The nanobody covered a largely helical face of a toxin from Pseudomonadota. This surface combined exposed hydrophobic side chains with a row of acidic ones, and a short strand near the N-terminus bordered it.

Toxin sequence: MRDIHHSQAAKSDLVDIWVETDRQWGEAQADRYLDDIDRALKGLIANPQMGSDCSDLLQGARKLITGRHLVFYEVDPDRIFVIRVLHQSMDVPRHLRSS

Starting nanobody sequence: EVQLAESGGGLVEPGGSLRLSCAASGRPRKFLLMGWGRQAPGKQRELVATIMRTKMTWYVDSVKGRFTISRDNAKNTVYLQMNSLKPEDTAVYYCNALPLQSSGGLEESWGQGTQVTVSS

Backbone model:
């Protein structure tokens, strides 16, 4: 059974998302928004192919939309590896290559 | 300034269990991340487990499946349940916290550590 692993960059992305959401809409909304992201990530355990293929941006990667963010991940035999969590308005190729 | 107080360390036989606790006091009183690191003799300190205020967790591979991190946001307390302990888990375990700050600077705090020894 697979579990969820996060890159260091993805952990930093999630911290940044919480901080920005808190700044704009407060703690309760920041908590709810990250709970939504976490729920979406856990859904990948049961359905790893839920996201769309994005190998054109990063070989072997898939993309899942959650809220206003894109979760980039890989499906390995024993894990779901979260590469990045980027706002949908970001220059995705640039941020994805620098992770 | 925040102070982190670890407890629950001790001597245990291989295969045994321990539960570490860490309570935060002082200021600040809210933490985005809380967690645990460990340092074995002659080695660099490594992060072991981290938990976000939303309860999302991260573990180093060597403890995954054996250790469980949890936190009580109301008590500003983080816990580490350590099961199936091995001699290689022997280390000083340090509590770690990343506070919320209104000015945008986030600085980690570390506790004084609690010894965990796993030996026959």
């Amino acid at each position: 059974m697979r579990d969820i692993h996060h890159s260091q960059a993805a952990k930093s992305d999630l911290v940044d998302i919480w901080v920005e959401t808190d700044r704009q809409w407060g703690e309760a909304q920041a908590d709810r928004y990250l709970d939504d992201i976490d729920r979406a990530l856990k859904g990948l355990i049961a359905n790893p192919q839920m996201g769309s293929d994005c190998s054109d941006l990063l070989q072997g990667a898939r993309k899942l939309i959650t809220g206003r963010h894109l979760v980039f991940y890989e499906v390995d035999p024993d894990r779901i590896f979260v590469i990045r969590v980027l706002h949908q308005s970001m220059d995705v190729p640039r941020h994805l290559r620098s992770s | 300034e925040v102070q982190l107080a670890e407890s629950g360390g001790g001597l245990v036989e291989p295969g045994g269990s321990l539960r570490l606790s860490c309570a935060a006091s002082g200021r600040p009183r809210k933490f985005l991340l809380m967690g645990w690191g460990r340092q074995a003799p002659g080695k660099q300190r490594e992060l072991v487990a981290t938990i976000m205020r939303t309860k999302m967790t991260w573990y180093v591979d060597s403890v995954k499946g054996r250790f469980t991190i949890s936190r009580d946001n109301a008590k500003n307390t983080v816990y580490l349940q350590m099961n199936s302990l091995k001699p290689e888990d022997t280390a000083v375990y340090y509590c770690n916290a990343l506070p919320l700050q209104s000015s945008g600077g986030l600085e980690e705090s570390w506790g004084q550590g609690t010894q965990v020894t796993v030996s026959s």

All structures and effects on binding were computed, not measured. Residues were numbered sequentially along each chain, without an antibody numbering scheme. Every mutation was made in the nanobody, and each mutant was compared with the reference, the best design up to that point.

## Mutant 1: L33V/T54R

In the starting design, L33 in CDR1 lay against toxin V15, and T54 in CDR2 against toxin D31 and L34. The double mutation was predicted to stabilize the complex, and the mutant became the reference. R54 still touched D31 and added a salt bridge to toxin D35, while V33 made no lasting contact. The new charge pair was the likelier source of the gain, although neither mutation was tested alone.

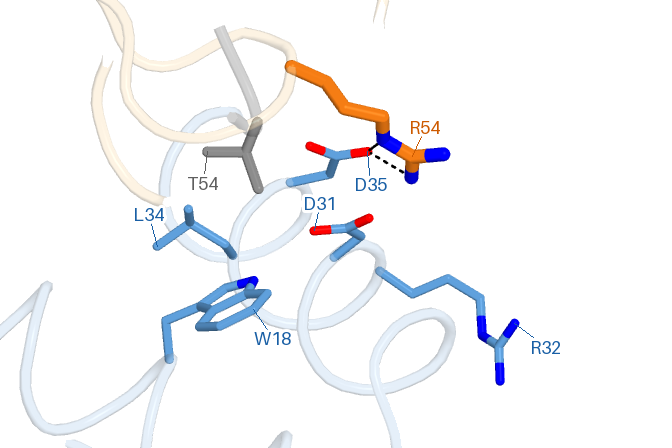
T54R beside toxin D31, L34 and D35, with the old side chain in gray, the new one in orange and toxin residues in blue. Throughout, dashed lines are the polar contacts of just the one model drawn; the description keeps to bonds found in a majority of the models.

## Mutant 2: R53S/R54S

R53 in CDR2 rested on toxin W18 and L34 and formed salt bridges with E27 and D31, while R54 paired with D35. Replacing both with serine was predicted to destabilize the complex. S53 hydrogen-bonded to D31 and S54 touched it, but these small neutral groups apparently could not replace the charge pairs.

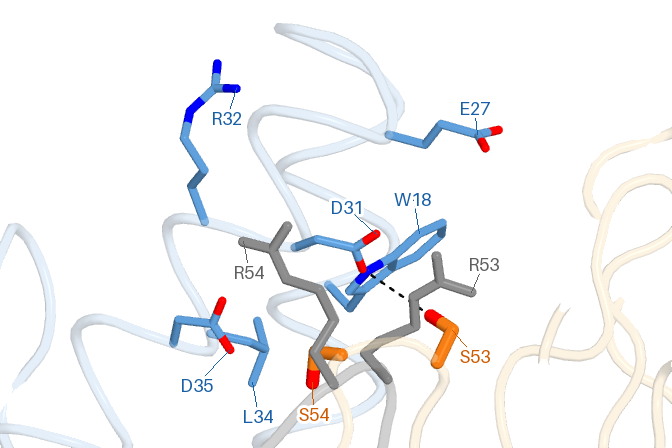
R53S/R54S with toxin W18, E27, D31, L34 and D35.

## Mutant 3: R54P/K55R

Nanobody R54 held the salt bridge to toxin D35, which neighboring K55 also touched. The predicted effect was destabilizing. P54 lay against D31 and D35, and R55 took over the salt bridge. Moving the bridge along the loop seemed insufficient, perhaps because proline also constrained the backbone.

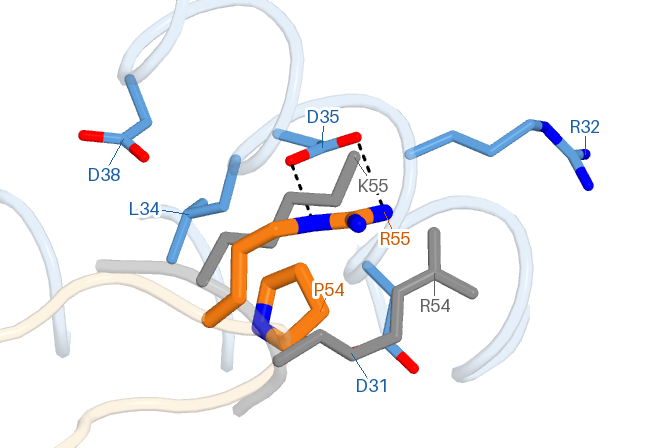
R54P/K55R near toxin D31, D35 and D38.

## Mutant 4: V33L/W58F

V33 had no persistent partner, and W58 in CDR2 leaned on toxin K11. Together, the mutations were predicted to stabilize the complex, and both were carried forward. The restored L33 only grazed K11 and V15, but F58 contacted toxin H6, K11 and L14, and framework D61 gained a hydrogen bond to toxin H5. The smaller ring may have fitted better between strand and helix.

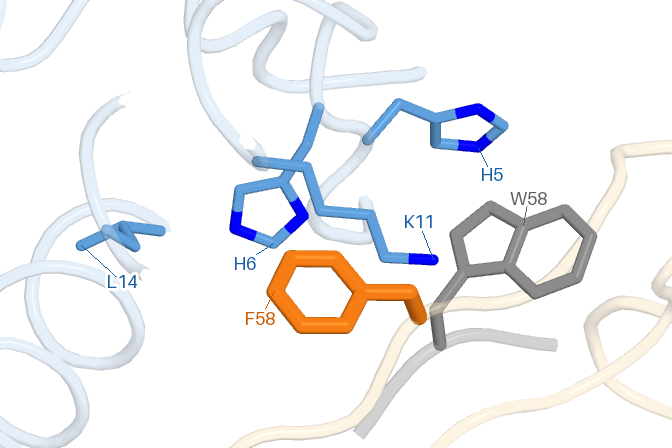
W58F among toxin H5, H6, K11 and L14.

## Mutant 5: M52L/K55H

M52 in CDR2 sat on toxin L14, V15 and L34, while K55 touched D35 and lay near the like-charged toxin R39. Predicted stability was essentially unchanged, so the reference was retained. L52 kept all three hydrophobic partners, and H55 still touched D35. Leucine appeared to substitute well for methionine, and a full positive charge at 55 seemed dispensable.

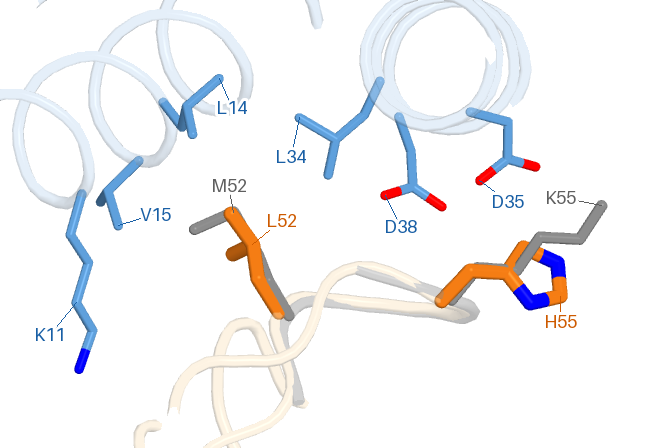
M52L/K55H with toxin L14, V15, L34 and D35.

## Mutant 6: R53S/F58V

R53 bridged toxin E27 and D31 and covered W18 and L34, and F58 touched H6, K11 and L14. This pair was predicted to destabilize the complex strongly. S53 kept L34 and hydrogen-bonded to D31 but lost both salt bridges, and V58 no longer reached L14. Shortening side chains at two separate parts of the interface probably compounded the cost.

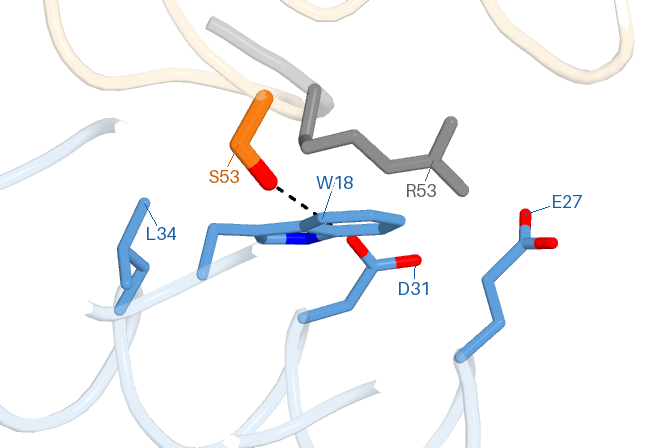
R53S near toxin W18, E27, D31 and L34.

## Mutant 7: L33S/R54K/M56V

L33 brushed toxin K11 and V15, R54 paired with D35, and M56 in CDR2 spanned L14, L34, I37 and D38. A large destabilization was predicted. Neither S33 nor K54 held a contact, and V56 retained only L34 and D38. Lysine thus preserved the charge without the salt bridge, and valine was probably too short to fill the methionine site. Their separate costs could not be resolved.

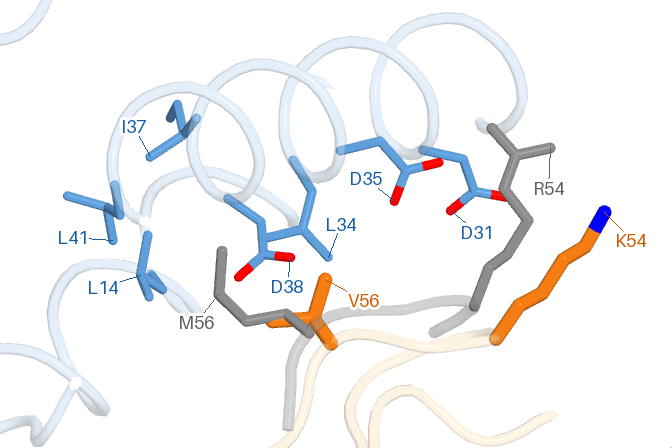
R54K and M56V with toxin L14, L34, D35, I37 and D38.

## Mutant 8: L32I/R53K/T57R

L32 in CDR1 contacted toxin V15 and W18, R53 bridged E27 and D31, and T57 in CDR2 skimmed H6. The mutations had little net effect on predicted stability and were not kept. I32 and K53 reproduced their predecessors' contacts, including both salt bridges, while R57 found no regular partner. Position 53 therefore seemed to accept either long, basic side chain.

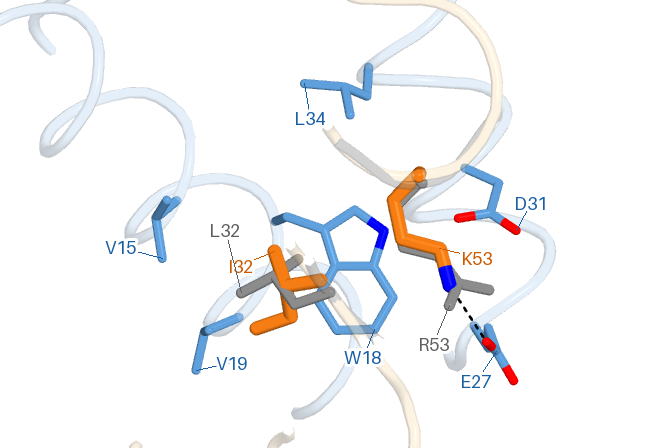
L32I and R53K beside toxin V15, W18, E27, D31 and L34.

## Mutant 9: R54G/F58I

R54 touched toxin D31 and paired with D35, while F58 lay among H6, K11 and L14. The complex was predicted to be much less stable. G54 scarcely reached D35, and I58 lost L14. Nanobody M52 also lost L14 and R53 lost L34, suggesting that packing had loosened beyond the mutated sites.

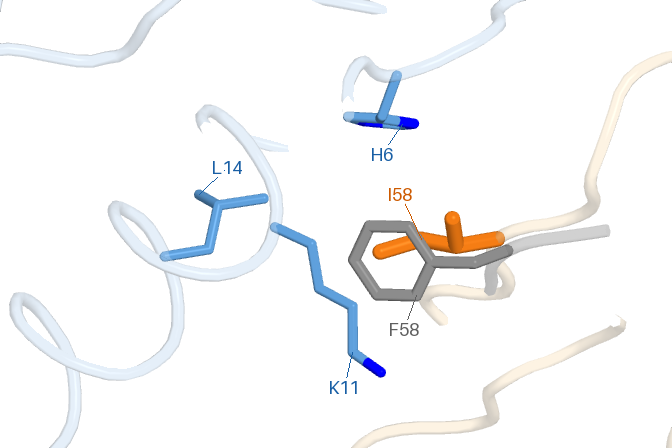
F58I with toxin H6, K11 and L14.

## Mutant 10: R53D/R54F

The two nanobody arginines supplied salt bridges to toxin E27, D31 and D35. Exchanging them for an acid and an aromatic residue was predicted to destabilize the complex. D53 sat near the like-charged D31, and F54 made no sustained contact. Nanobody R29 picked up salt bridges to toxin D22 and E27, which may have softened the loss.

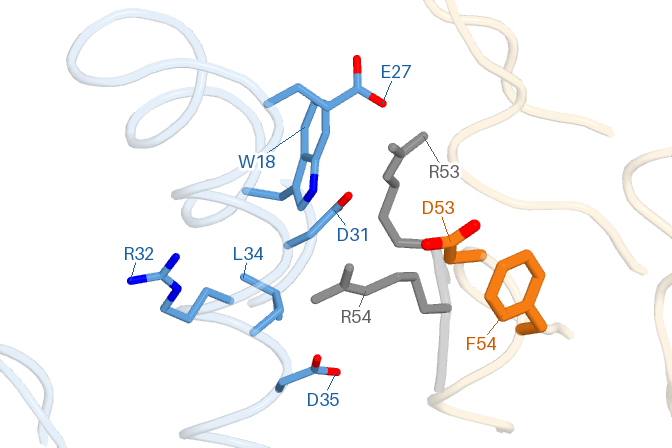
R53D/R54F facing toxin E27, D31 and D35.

## Mutant 11: K30L/F58I/L100R

K30 in CDR1 paired with toxin E27, F58 touched H6, K11 and L14, and L100 in CDR3 lay on W18. The triple mutation was predicted to be strongly destabilizing. L30 lost contact with the toxin, and I58 again missed L14. R100 stayed on W18 and gained a salt bridge to toxin D22, apparently too little to offset those losses.

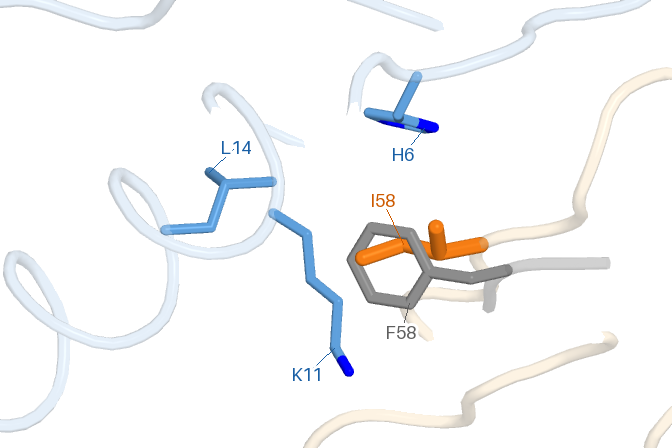
F58I beside toxin H6, K11 and L14.

## Mutant 12: T57E/L100Q

T57 made only glancing contact with toxin H6, and L100 rested on W18. Predicted stability fell. E57 remained marginal, while Q100 kept W18 and added a hydrogen bond to toxin E27. These contacts did not explain the decline, although extra negative charge near an acidic surface may have contributed.

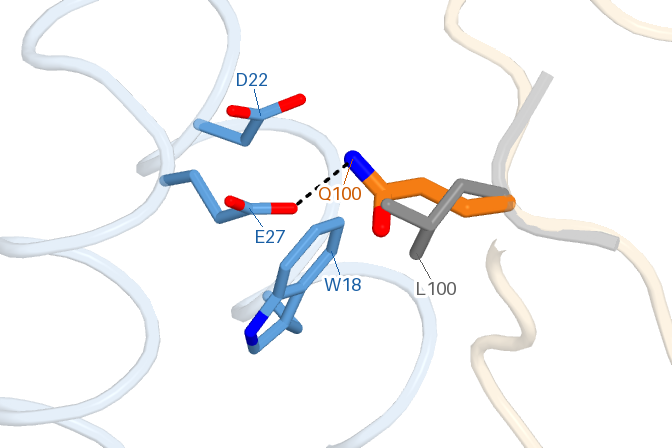
L100Q near toxin W18, D22 and E27.

## Mutant 13: L32I/M52L/Q101L

L32 touched toxin V15 and W18, M52 touched L14, V15 and L34, and Q101 in CDR3 had no consistent partner. This combination was predicted to stabilize the complex and became the reference. I32 kept both partners, L52 kept L14 and L34, and L101 stayed off the interface. Nanobody K30 moved its salt bridge from E27 to D22 and settled against W18. That shift had also occurred in mutant 8 without benefit, so the contacts gave no clear explanation.

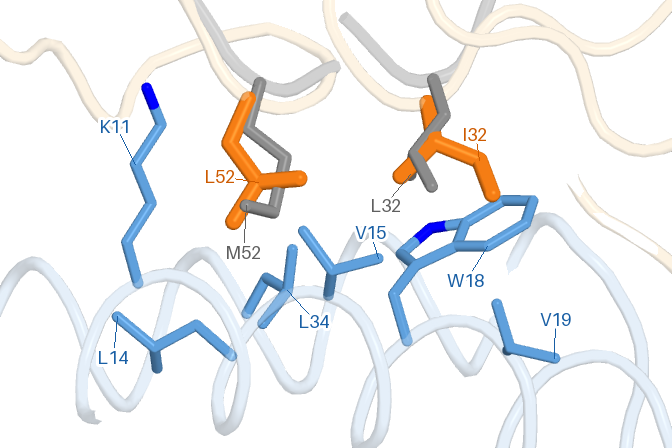
L32I and M52L with toxin L14, V15, W18 and L34.

## Mutant 14: R53G/K55R

R53 lay across toxin W18 and L34 and paired with E27 and D31, while K55 touched D35. The mutations were predicted to destabilize the complex. G53 made only faint contact with W18 and D31. R55 formed a salt bridge to D35, but as in mutant 3, this did not appear to compensate for losing a nearby arginine.

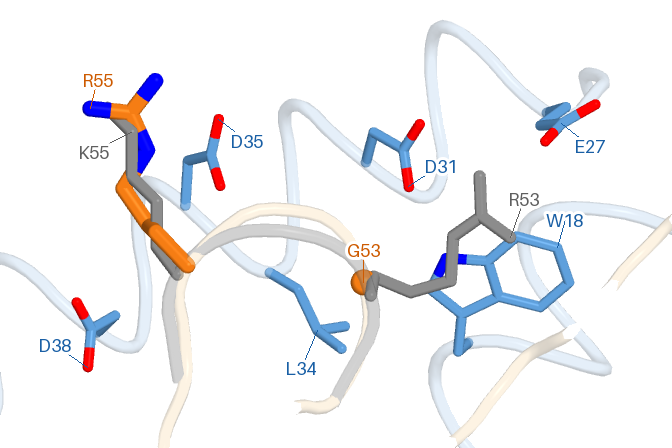
R53G/K55R with toxin W18, E27, D31 and D35.

## Mutant 15: L52Y/F58V

L52 contacted toxin L14 and L34, and F58 contacted H6, K11 and L14. No appreciable change in stability was predicted, and the reference stood. V58 touched only H6, but Y52 now lay against H6, K11 and L14 and hydrogen-bonded to H6. The tyrosine had acquired the phenylalanine's partners, suggesting that a ring could serve this site from either position.

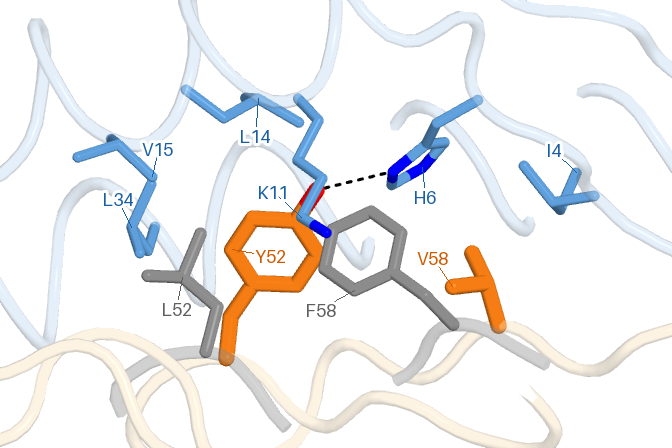
L52Y/F58V among toxin H6, K11, L14 and L34.

## Mutant 16: L33N/R53L

L33 now rested on toxin K11 and V15, and R53 bridged E27 and D31. The prediction was a marked destabilization. N33 barely reached V15, and nanobody T50 lost a hydrogen bond to K11. L53 contacted toxin L14, V15, W18 and L34 but formed no salt bridges. Added hydrophobic contact seemed a poor exchange for the charge pairs, though the polar residue at 33 may have shared the cost.

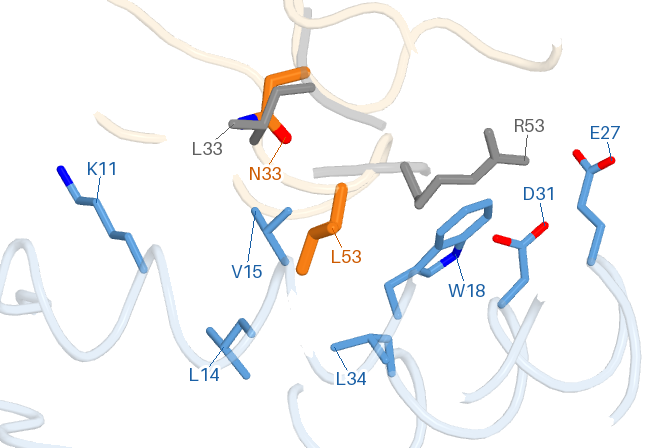
L33N/R53L with toxin K11, V15, W18, E27 and D31.

## Mutant 17: R53I/F58Y/L100I

R53 paired with toxin E27 and D31, F58 touched H6, K11 and L14, and L100 lightly contacted W18, V19 and D22. These mutations were predicted to destabilize the complex severely. The nanobody could not be placed reliably, so no new contacts were assigned. Removing the charge at 53 was a plausible cause, but the other mutations could not be excluded.

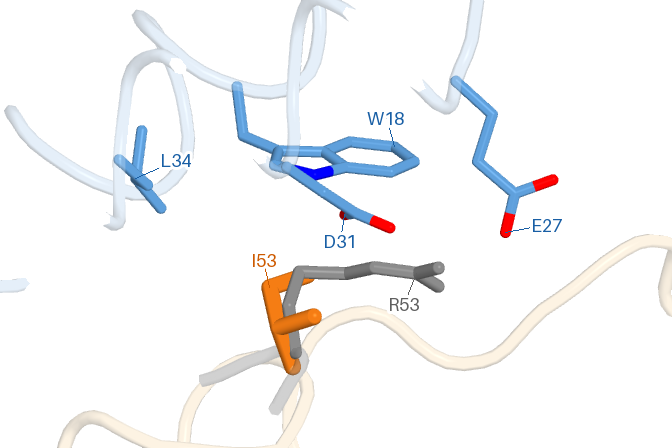
R53I near toxin W18, E27, D31 and L34.

## What the predictions favored

The best design was mutant 13, which differed from the start by L32I/M52L/T54R/W58F/Q101L. Its complex was modelled with confidence and predicted to be far more stable than the starting one.

Final nanobody sequence: EVQLAESGGGLVEPGGSLRLSCAASGRPRKFILMGWGRQAPGKQRELVATILRRKMTFYVDSVKGRFTISRDNAKNTVYLQMNSLKPEDTAVYYCNALPLLSSGGLEESWGQGTQVTVSS

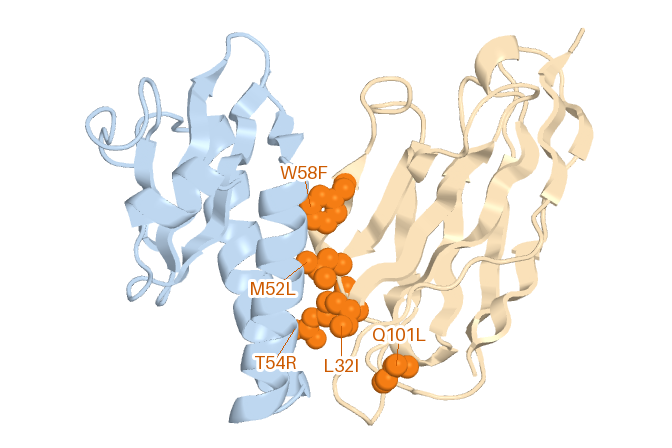
The final complex, with the toxin in pale blue, the nanobody in pale orange and side chains that differ from the start as orange spheres.

CDR2 carried most of the interface. Against toxin E27, D31 and D35, the predictions favored arginine or lysine at nanobody position 53 and arginine at 54. They also favored an aromatic ring against toxin H6, K11 and L14, supplied by F58 or, with V58, by Y52. Leucine or methionine at 52 and methionine at 56 suited the hydrophobic patch around toxin L14 and L34.

In CDR1, leucine or isoleucine at 32 and leucine at 33 covered the region of toxin V15 and W18, while K30 paired with D22 or E27. Framework D61 and K64, never mutated, engaged the toxin strand from D3 to H5.

The predictions disfavored neutral or acidic replacements at 53, any tested replacement of R54, and small aliphatic residues at 58 without a compensating ring. Mutants that shortened M56, removed K30 or made position 33 polar also fared poorly. Because mutations were always combined, these preferences remained inferences, best supported where they recurred across several mutants.